# Fitting a nanobody to a bacterial tRNA methyltransferase

A histidine in a short helix marks one side of the binding site on this target, a bacterial tRNA (cytidine(34)-2'-O)-methyltransferase. Around it lie leucines, alanines and a glycine-rich loop. All structures and binding effects described here come from computation rather than measurement.

Target sequence: MHIALLTPEIPGNTGNIGRLAVGIGARLHLIHPLGFSTSEKAVRRAGIDHWRLVDVVEHDSLAAFLGWAGGRPLHLFSSHGRRPHTACPFARGDVLLFGPESVGLPTALVDAHGAWRVPMPGPVRSLNLSNAVAVVSYAALQRISPSLFAETP

Starting nanobody: QVQLQESGGGLVQAGGSLRLSCAASGSTFNIFMFGWYRQAPGKEREFVAGILRDGIPGYADSVKGRFTISRDNDTVYLQMNSLKPEDTAVYYCAAMSASRFSTVLAWDYWGQGTQVTVSS

Structure prediction before any mutation:
């Protein structure tokens, strides 16, 4: 599974997502420009102690990332998506793409292809990025690795 | 259905330039990104450059600063400057379409390829 963040702005969110990625065995993709530095010193100053464990790849632009993605299935997640994230046909090796905290994915991309949303029954427009990534990633795990969720007698 | 046809390949000396073209035909209204890939003998196909519908380009590190991708309607160009023998490959044009019947973004269409050979 690949988790991709387009232009992440808040280092604490990316740090939380990095911990998630380690915990579920996902590769984390960071798509520039970033709102913070990923240098070892900057990551340490941000208090992200687990960062050295993250399987992370950086891409210079959205176009470069999409070129890397190649023939891999790519799912877009946006609060403006028309379909619920639970209907997404997750498979192993799929790429999950999330937008920047402030503005989300480019509207041209979302309008042309569509996106999945995490439904919000309350009066909040959307989840914090790290929470949204966690909700979507665990929905993907339930579909991809159902044995992780099996009951024990 | 979309068809892609590359042209402009050939033999060139190191340090020289070539301009590749990719003509797209058919139902092109849903294409939101074009790309160039290349494959050298015995190697895997690799990304070279891509361009979004809004004109934002992206480049592989190995060609950054030397290659320029551009688009004019349904024709995509790859200007290749300061060519090196390592750039020798078959170059493929590709297109990524948005489909309301698909929940997955992928490179749906590929050209037949055009040979680029850079002599030392």
């Amino acid at each position: 599974m690949h988790i991709a963040l387009l232009t992440p702005e808040i280092p604490g969110n990316t740090g939380n997502i990095g911990r998630l990625a380690v915990g579920i065995g996902a590769r984390l993709h960071l798509i520039h420009p970033l709102g913070f530095s990923t240098s070892e010193k900057a990551v340490r100053r941000a208090g992200i102690d687990h960062w050295r464990l993250v399987d992370v790849v950086e891409h210079d632009s959205l176009a470069a990332f999409l070129g890397w993605a190649g023939g891999r299935p790519l799912h877009l997640f946006s609060s403006h998506g028309r379909r619920p994230h639970t209907a997404c046909p997750f498979a192993r090796g799929d790429v999950l793409l999330f937008g920047p905290e402030s503005v989300g994915l480019p509207t041209a991309l979302v309008d042309a292809h569509g996106a999945w949303r995490v439904p919000m029954p309350g009066p909040v427009r959307s989840l914090n990025l790290s929470n949204a990534v966690a909700v979507v990633s665990y929905a993907a795990l339930q579909r991809i690795s159902p044995s992780l969720f099996a009951e024990t007698p | 259905q979309v068809q892609l046809q590359e042209s402009g390949g050939g033999l060139v000396q190191a340090g020289g330039s070539l301009r590749l073209s990719c003509a797209a035909s058919g139902s092109t209204f849903n294409i939101f990104m074009f790309g160039w890939y290349r494959q050298a003998p015995g190697k895997e196909r690799e990304f070279v450059a891509g361009i979004l519908r809004d004109g934002i380009p992206g480049y592989a590190d190995s060609v950054k600063g030397r290659f320029t991708i551009s688009r004019d309607n349904d024709t995509v160009y790859l200007q290749m400057n300061s060519l090196k023998p390592e750039d020798t490959a078959v170059y493929y044009c590709a297109a990524m379409s948005a489909s309301r019947f698909s929940t997955v973004l992928a490179w749906d269409y590929w050209g037949q390829g055009t040979q680029v050979t850079v002599s030392s």

Numbering is sequential along each chain and follows no antibody scheme. At the start, binder M33, F47 and L52 rest on the helix carrying target L62 to G67, while CDR3 reaches target P73, L74, A112 and H113. Every swap is made in the binder, and each mutant is compared with the baseline, the best design so far.

## Mutant 1: L105->Q

Binder L105, in CDR3, packs against target L74 and H113. The swap to glutamine probably makes a better binder, and it enters the baseline.

Q105 keeps only H113, while binder F47 loses target A64 and binder A98 loses H113. These losses do not explain the predicted gain, though a polar amide may suit a partly exposed position.

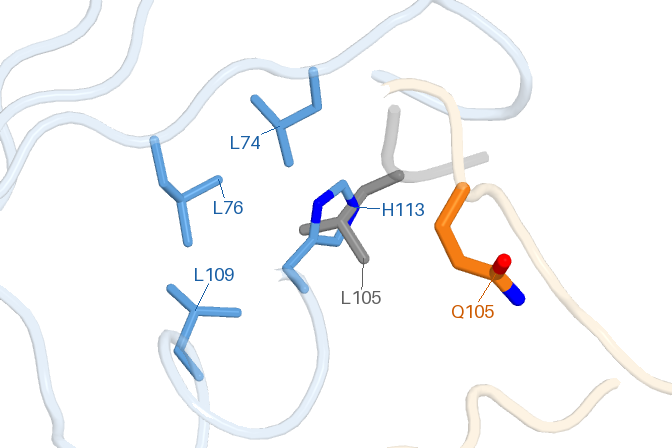
L105->Q near target L74 and H113, with the old side chain gray, the new one orange and target residues blue. These views use one predicted model apiece and draw its polar contacts as dashes; the text counts only contacts that most of the models share.

## Mutant 2: G58->E

Binder G58, in CDR2, grazes target S61, A63 and A64. With glutamate here, predicted binding is greatly weakened, and the baseline stands.

No reliable pose emerges. Glycine probably lets the binder lie close to the helix, where a long side chain would not fit.

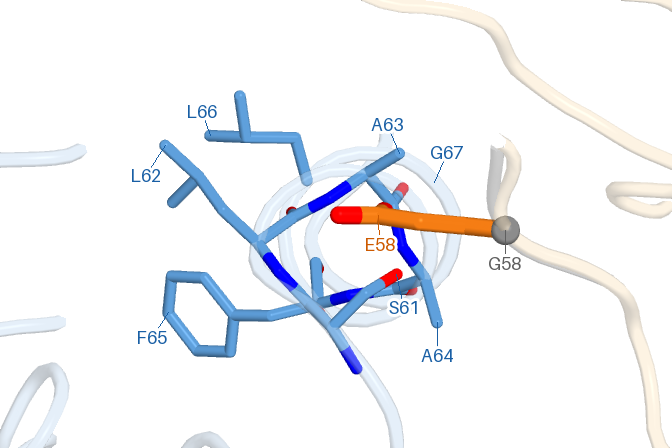
G58->E overlaid on the baseline pose, beside target S61, A63 and A64.

## Mutant 3: M33->R

Binder M33, in CDR1, lies against target A63 and L66. After the swap to arginine, the binder is expected to show a large loss in affinity, so M33 stays.

The complex cannot be modelled with confidence. A likely cause is the cost of burying a charge against nonpolar side chains.

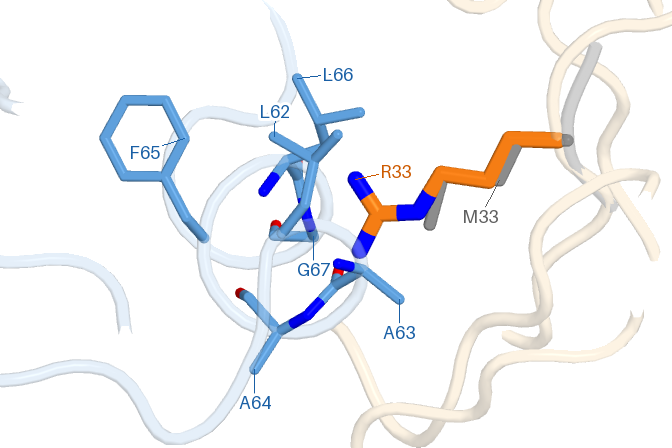
M33->R overlaid on the baseline pose, beside target A63 and L66.

## Mutant 4: I56->D, A98->P, V104->T

Binder I56 in CDR2 brushes target S61 and A63. In CDR3, A98 packs against target A112, and V104 against P73. The model gives improved binding, and all three swaps are carried forward.

T104 forms a backbone-to-backbone hydrogen bond with target L74 and packs against H75. P98 keeps A112, and D56 only skims A63. Binder F32, Y37 and M96 gain target L62, G70 and L66 respectively, while Q105 leaves H113. Pairing with the target strand may help, as may a proline-stiffened loop, but no swap can be credited alone.

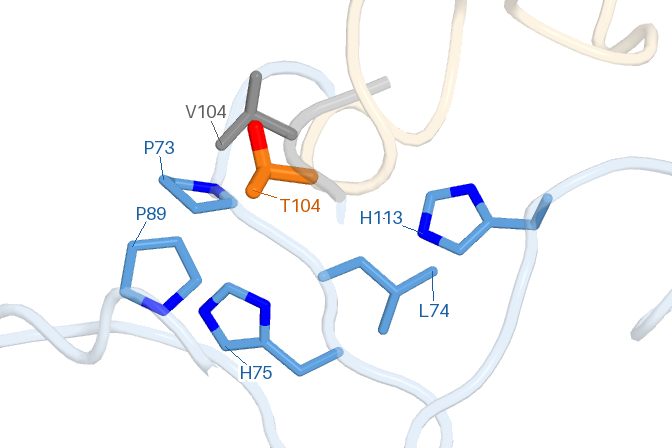
V104->T beside target P73, L74 and H75.

## Mutant 5: N30->Y, L52->P

Binder N30 in CDR1 grazes target A112, and L52 in CDR2 packs against L62 and A63. Against the baseline, the pair likely wins on predicted binding, and both swaps are kept.

Y30 rests on target A108, while P52 only brushes A63. Binder Q105 now hydrogen-bonds to the backbone of target G71. Binder F47 regains A64 and M96 gains L109, although F32 loses L66. The benefit may come from this wider resettling of the interface.

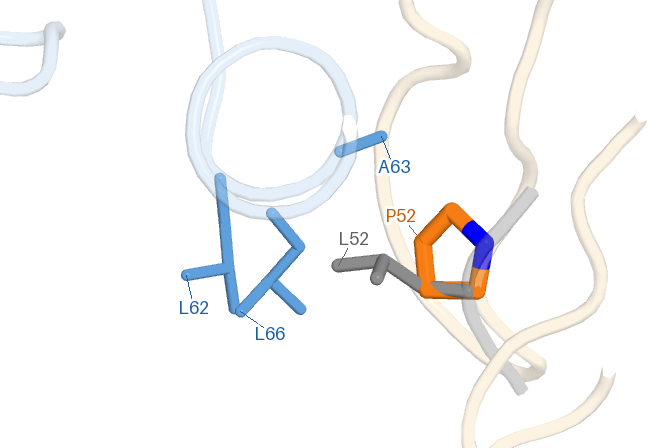
L52->P beside target L62, A63 and L66.

## Mutant 6: P98->A, A106->P, D108->S

In CDR3, binder P98 packs against target A112, which D108 grazes. Binder A106 lightly touches target L66, G70, R72, L74 and H113. For predicted binding, the swaps are about neutral, and the baseline stands.

A98 makes a backbone hydrogen bond with target A112, P106 packs against G70 and L74, and S108 has no lasting contact. New contacts evidently need not improve the prediction.

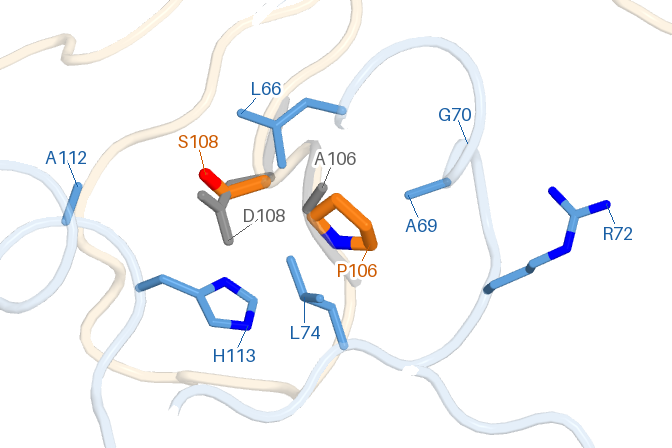
A106->P and D108->S near target G70, L74 and A112.

## Mutant 7: D56->E, S97->L, Q105->F

Binder D56 skims target S61 and A63, and S97 in CDR3 skims A112. Binder Q105 packs against target G71 and bonds to its backbone. The mutant is probably a far worse binder and is set aside.

The model finds no dependable pose. Phenylalanine cannot make the amide's hydrogen bond, and leucine may crowd position 97, but the effects are not separable.

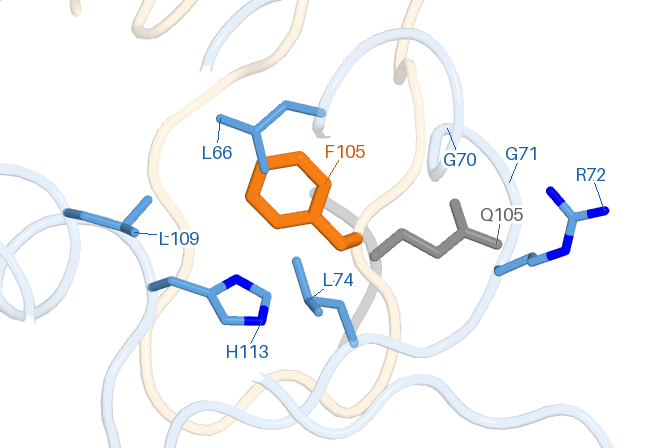
Q105->F near target G70, G71 and R72.

## Mutant 8: F32->L, M96->L, Q105->L

Binder F32 in CDR1 covers target L62, A108, L109 and A112. Binder M96 in CDR3 meets L66, L109 and A112, and Q105 holds G71. Predicted binding is severely weakened, and no swap is kept.

The binder has no convincing placement. Leucine is nonpolar, but it lacks the ring's breadth, methionine's reach and glutamine's hydrogen bonding. Any of these losses could matter.

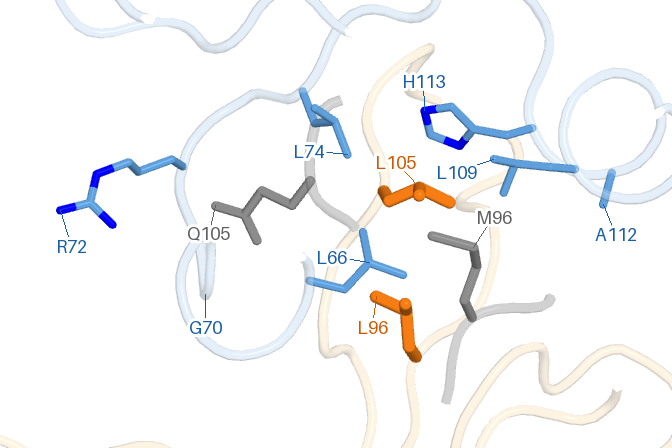
Q105->L and M96->L near target L66, G70, L109 and A112.

## Mutant 9: F32->L, G50->S, P57->F

Binder F32 spans target L62, A108, L109 and A112. In CDR2, G50 grazes target A63, and P57 grazes S61 and A63. After these swaps, the expected affinity falls far below that of the baseline, which stays.

No trustworthy pose results. The smaller residue at 32 may leave a gap, or the larger CDR2 residues may push the helix away.

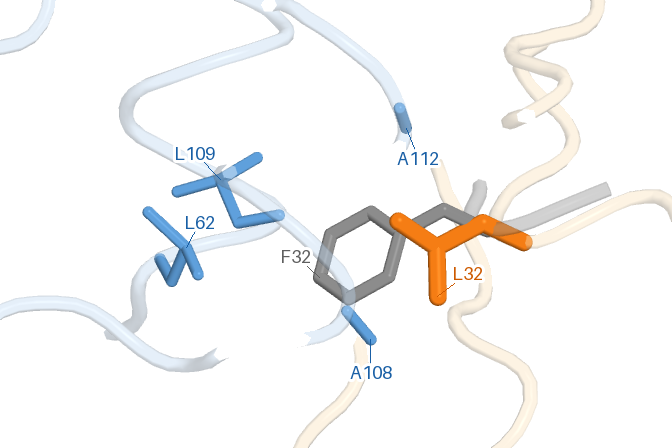
F32->L beside target L62, A108, L109 and A112.

## Mutant 10: Y30->R

Binder Y30 rests on target A108. The model gives essentially unaltered binding with arginine, and Y30 is retained.

R30 only brushes target D111 and A112, forming no salt bridge, and binder F32 loses A112. Position 30 seems to lie at the rim, where a charge can stay in water and the ring is replaceable.

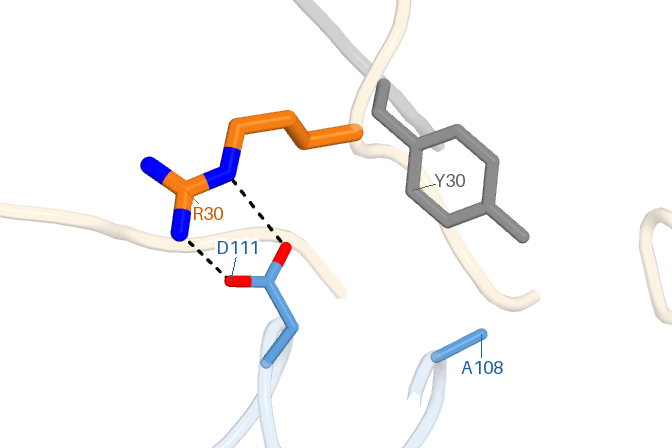
Y30->R beside target A108 and D111.

## Mutant 11: M96->I

Binder M96 lies against target L66, L109 and A112. Against the baseline, isoleucine likely loses on predicted binding, so methionine stays.

I96 packs against L66 alone. Binder F32 also loses target A112, and Q105 loses its bond to G71. A shorter, branched side chain apparently cannot bridge the two helices.

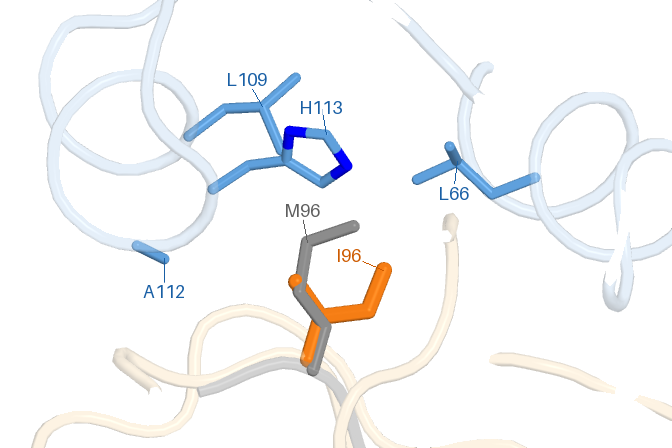
M96->I among target L66, L109, A112 and H113.

## Mutant 12: M96->R, Q105->L

Binder M96 links target L66 with L109 and A112, while Q105 bonds to the G71 backbone. For predicted binding, the pair is highly detrimental, and it is discarded.

The pose becomes uncertain. Arginine would bring charge into a nonpolar patch and leucine would remove a hydrogen bond donor, so either could be responsible.

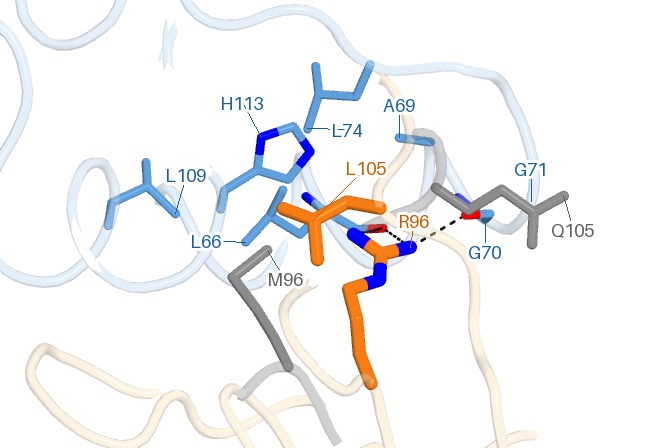
M96->R and Q105->L near target L66, G71 and L109.

## Mutant 13: Y30->N, G58->R, P98->I

Binder Y30 packs against target A108 and P98 against A112, while G58 skims S61, A63 and A64. This is probably a much worse binder, and the baseline holds.

No pose is well supported. G58->R is a suspect because glutamate alone at this position has a similar effect. Trouble with both charges would point to size, although the other swaps may contribute.

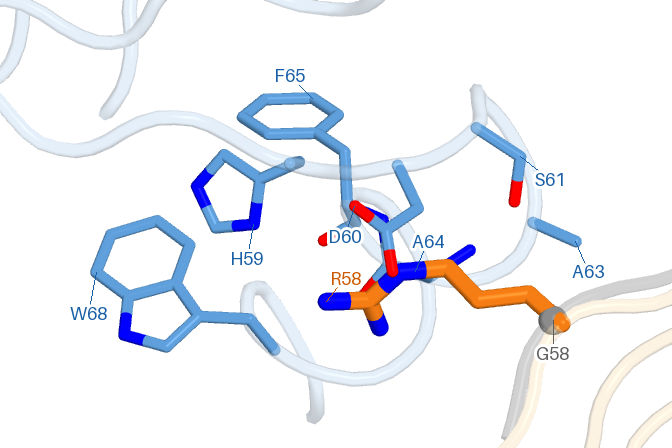
G58->R overlaid on the baseline pose, near target D60, S61, A63 and A64.

## Mutant 14: T104->S

Binder T104 packs against target P73 and H75 and pairs with the L74 backbone. Predicted binding is about unchanged with serine, and T104 remains.

S104 keeps P73 and the L74 bond, loses H75, and adds a hydrogen bond to target H113 involving the backbone. Threonine's methyl group appears dispensable while the strand pairing survives.

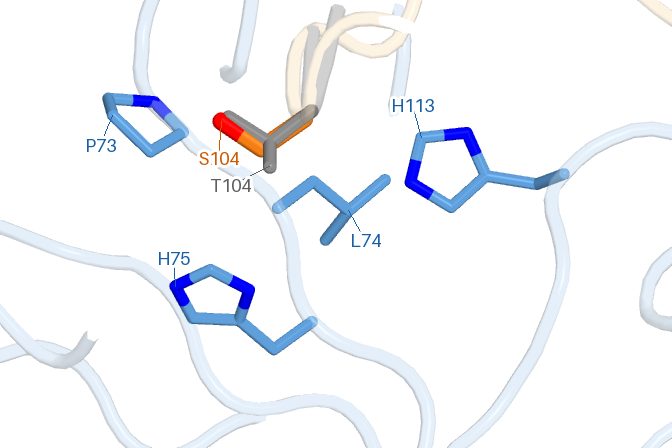
T104->S beside target P73, L74, H75 and H113.

## Mutant 15: F32->L, G58->I, S97->T

Binder F32 covers target L62, A108, L109 and A112. Binder G58 grazes S61, A63 and A64, and S97 grazes A112. After these swaps, a steep loss in affinity is expected, and none is adopted.

The model cannot settle on a pose. Bulk at 58 is again a plausible cause. F32->L also recurs in mutants that fare badly, but always alongside other swaps.

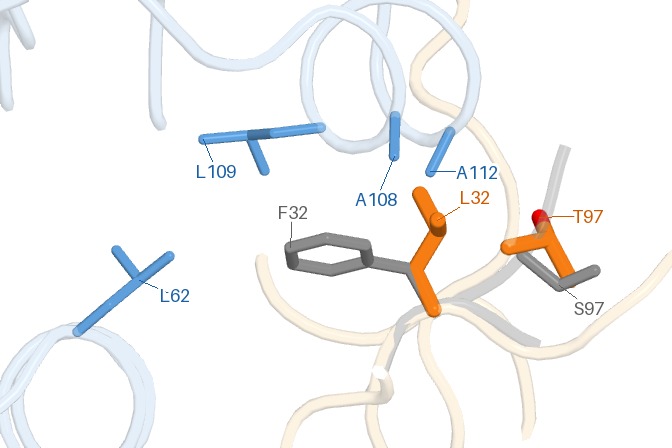
F32->L and S97->T overlaid on the baseline pose, near target L62, A108, L109 and A112.

## Mutant 16: Y30->N, M96->L

Binder Y30 rests on target A108, and M96 on L66, L109 and A112. The model gives badly impaired binding, and the baseline stands.

N30 makes no stable contact, and L96 only brushes methionine's partners and H113. Binder Q105 loses target G71 and binder W107 loses its packing against L66, which F32 gains. Since position 30 tolerates arginine and 96 suffers with isoleucine, M96->L is the likelier cause, though it is not isolated.

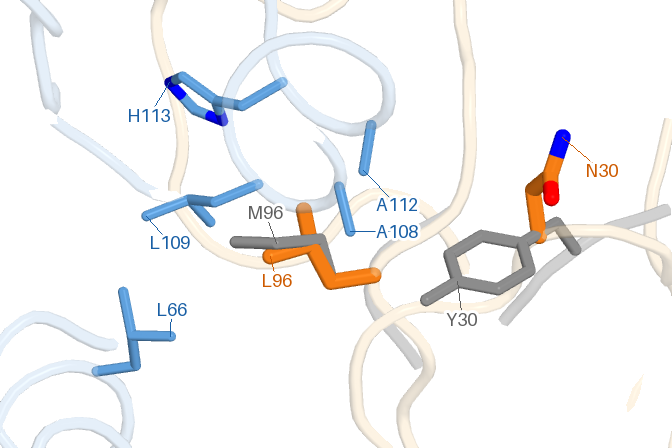
M96->L and Y30->N near target L66, A108, L109 and A112.

## What the target wants

The best design is mutant 5, which carries N30->Y, L52->P, I56->D, A98->P, V104->T and L105->Q. Its modelled interface is confident, and it is predicted to bind far better than the starting nanobody.

Final nanobody: QVQLQESGGGLVQAGGSLRLSCAASGSTFYIFMFGWYRQAPGKEREFVAGIPRDGDPGYADSVKGRFTISRDNDTVYLQMNSLKPEDTAVYYCAAMSPSRFSTTQAWDYWGQGTQVTVSS

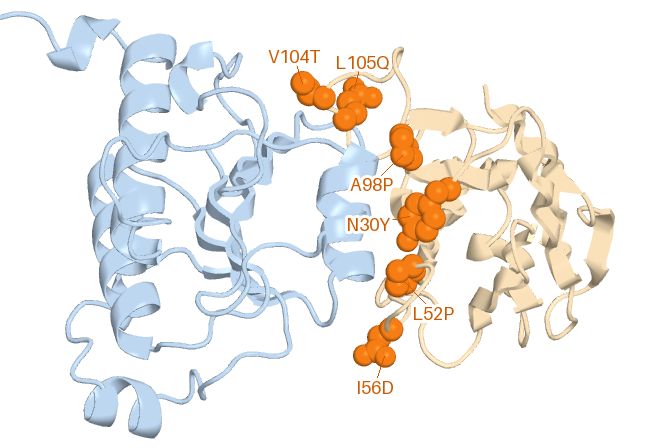
The final complex, with the target pale blue, the binder pale orange and the side chains that differ from the start as orange spheres.

The predictions favor nonpolar cover for target L62, A63, L66, L109 and A112. Binder M96 supplies a long, unbranched side chain across the helices, and M33 covers A63 and L66. The ring of F32 also seems worth keeping, though it is never tested alone.

Around this core, the favored design bonds to exposed target backbone: binder Y37 to G67, W107 to L66, Q105 to G71 and T104 to L74. Position 105 prefers glutamine to leucine, and 104 accepts threonine or serine. Binder F47 packs against target A64 and G67, and binder K64 forms a salt bridge with target D60. Position 30 accepts tyrosine or arginine.

The predictions argue against replacing binder G58 with anything bulky, putting charge into the nonpolar core, or trading M96 for a shorter, branched side chain.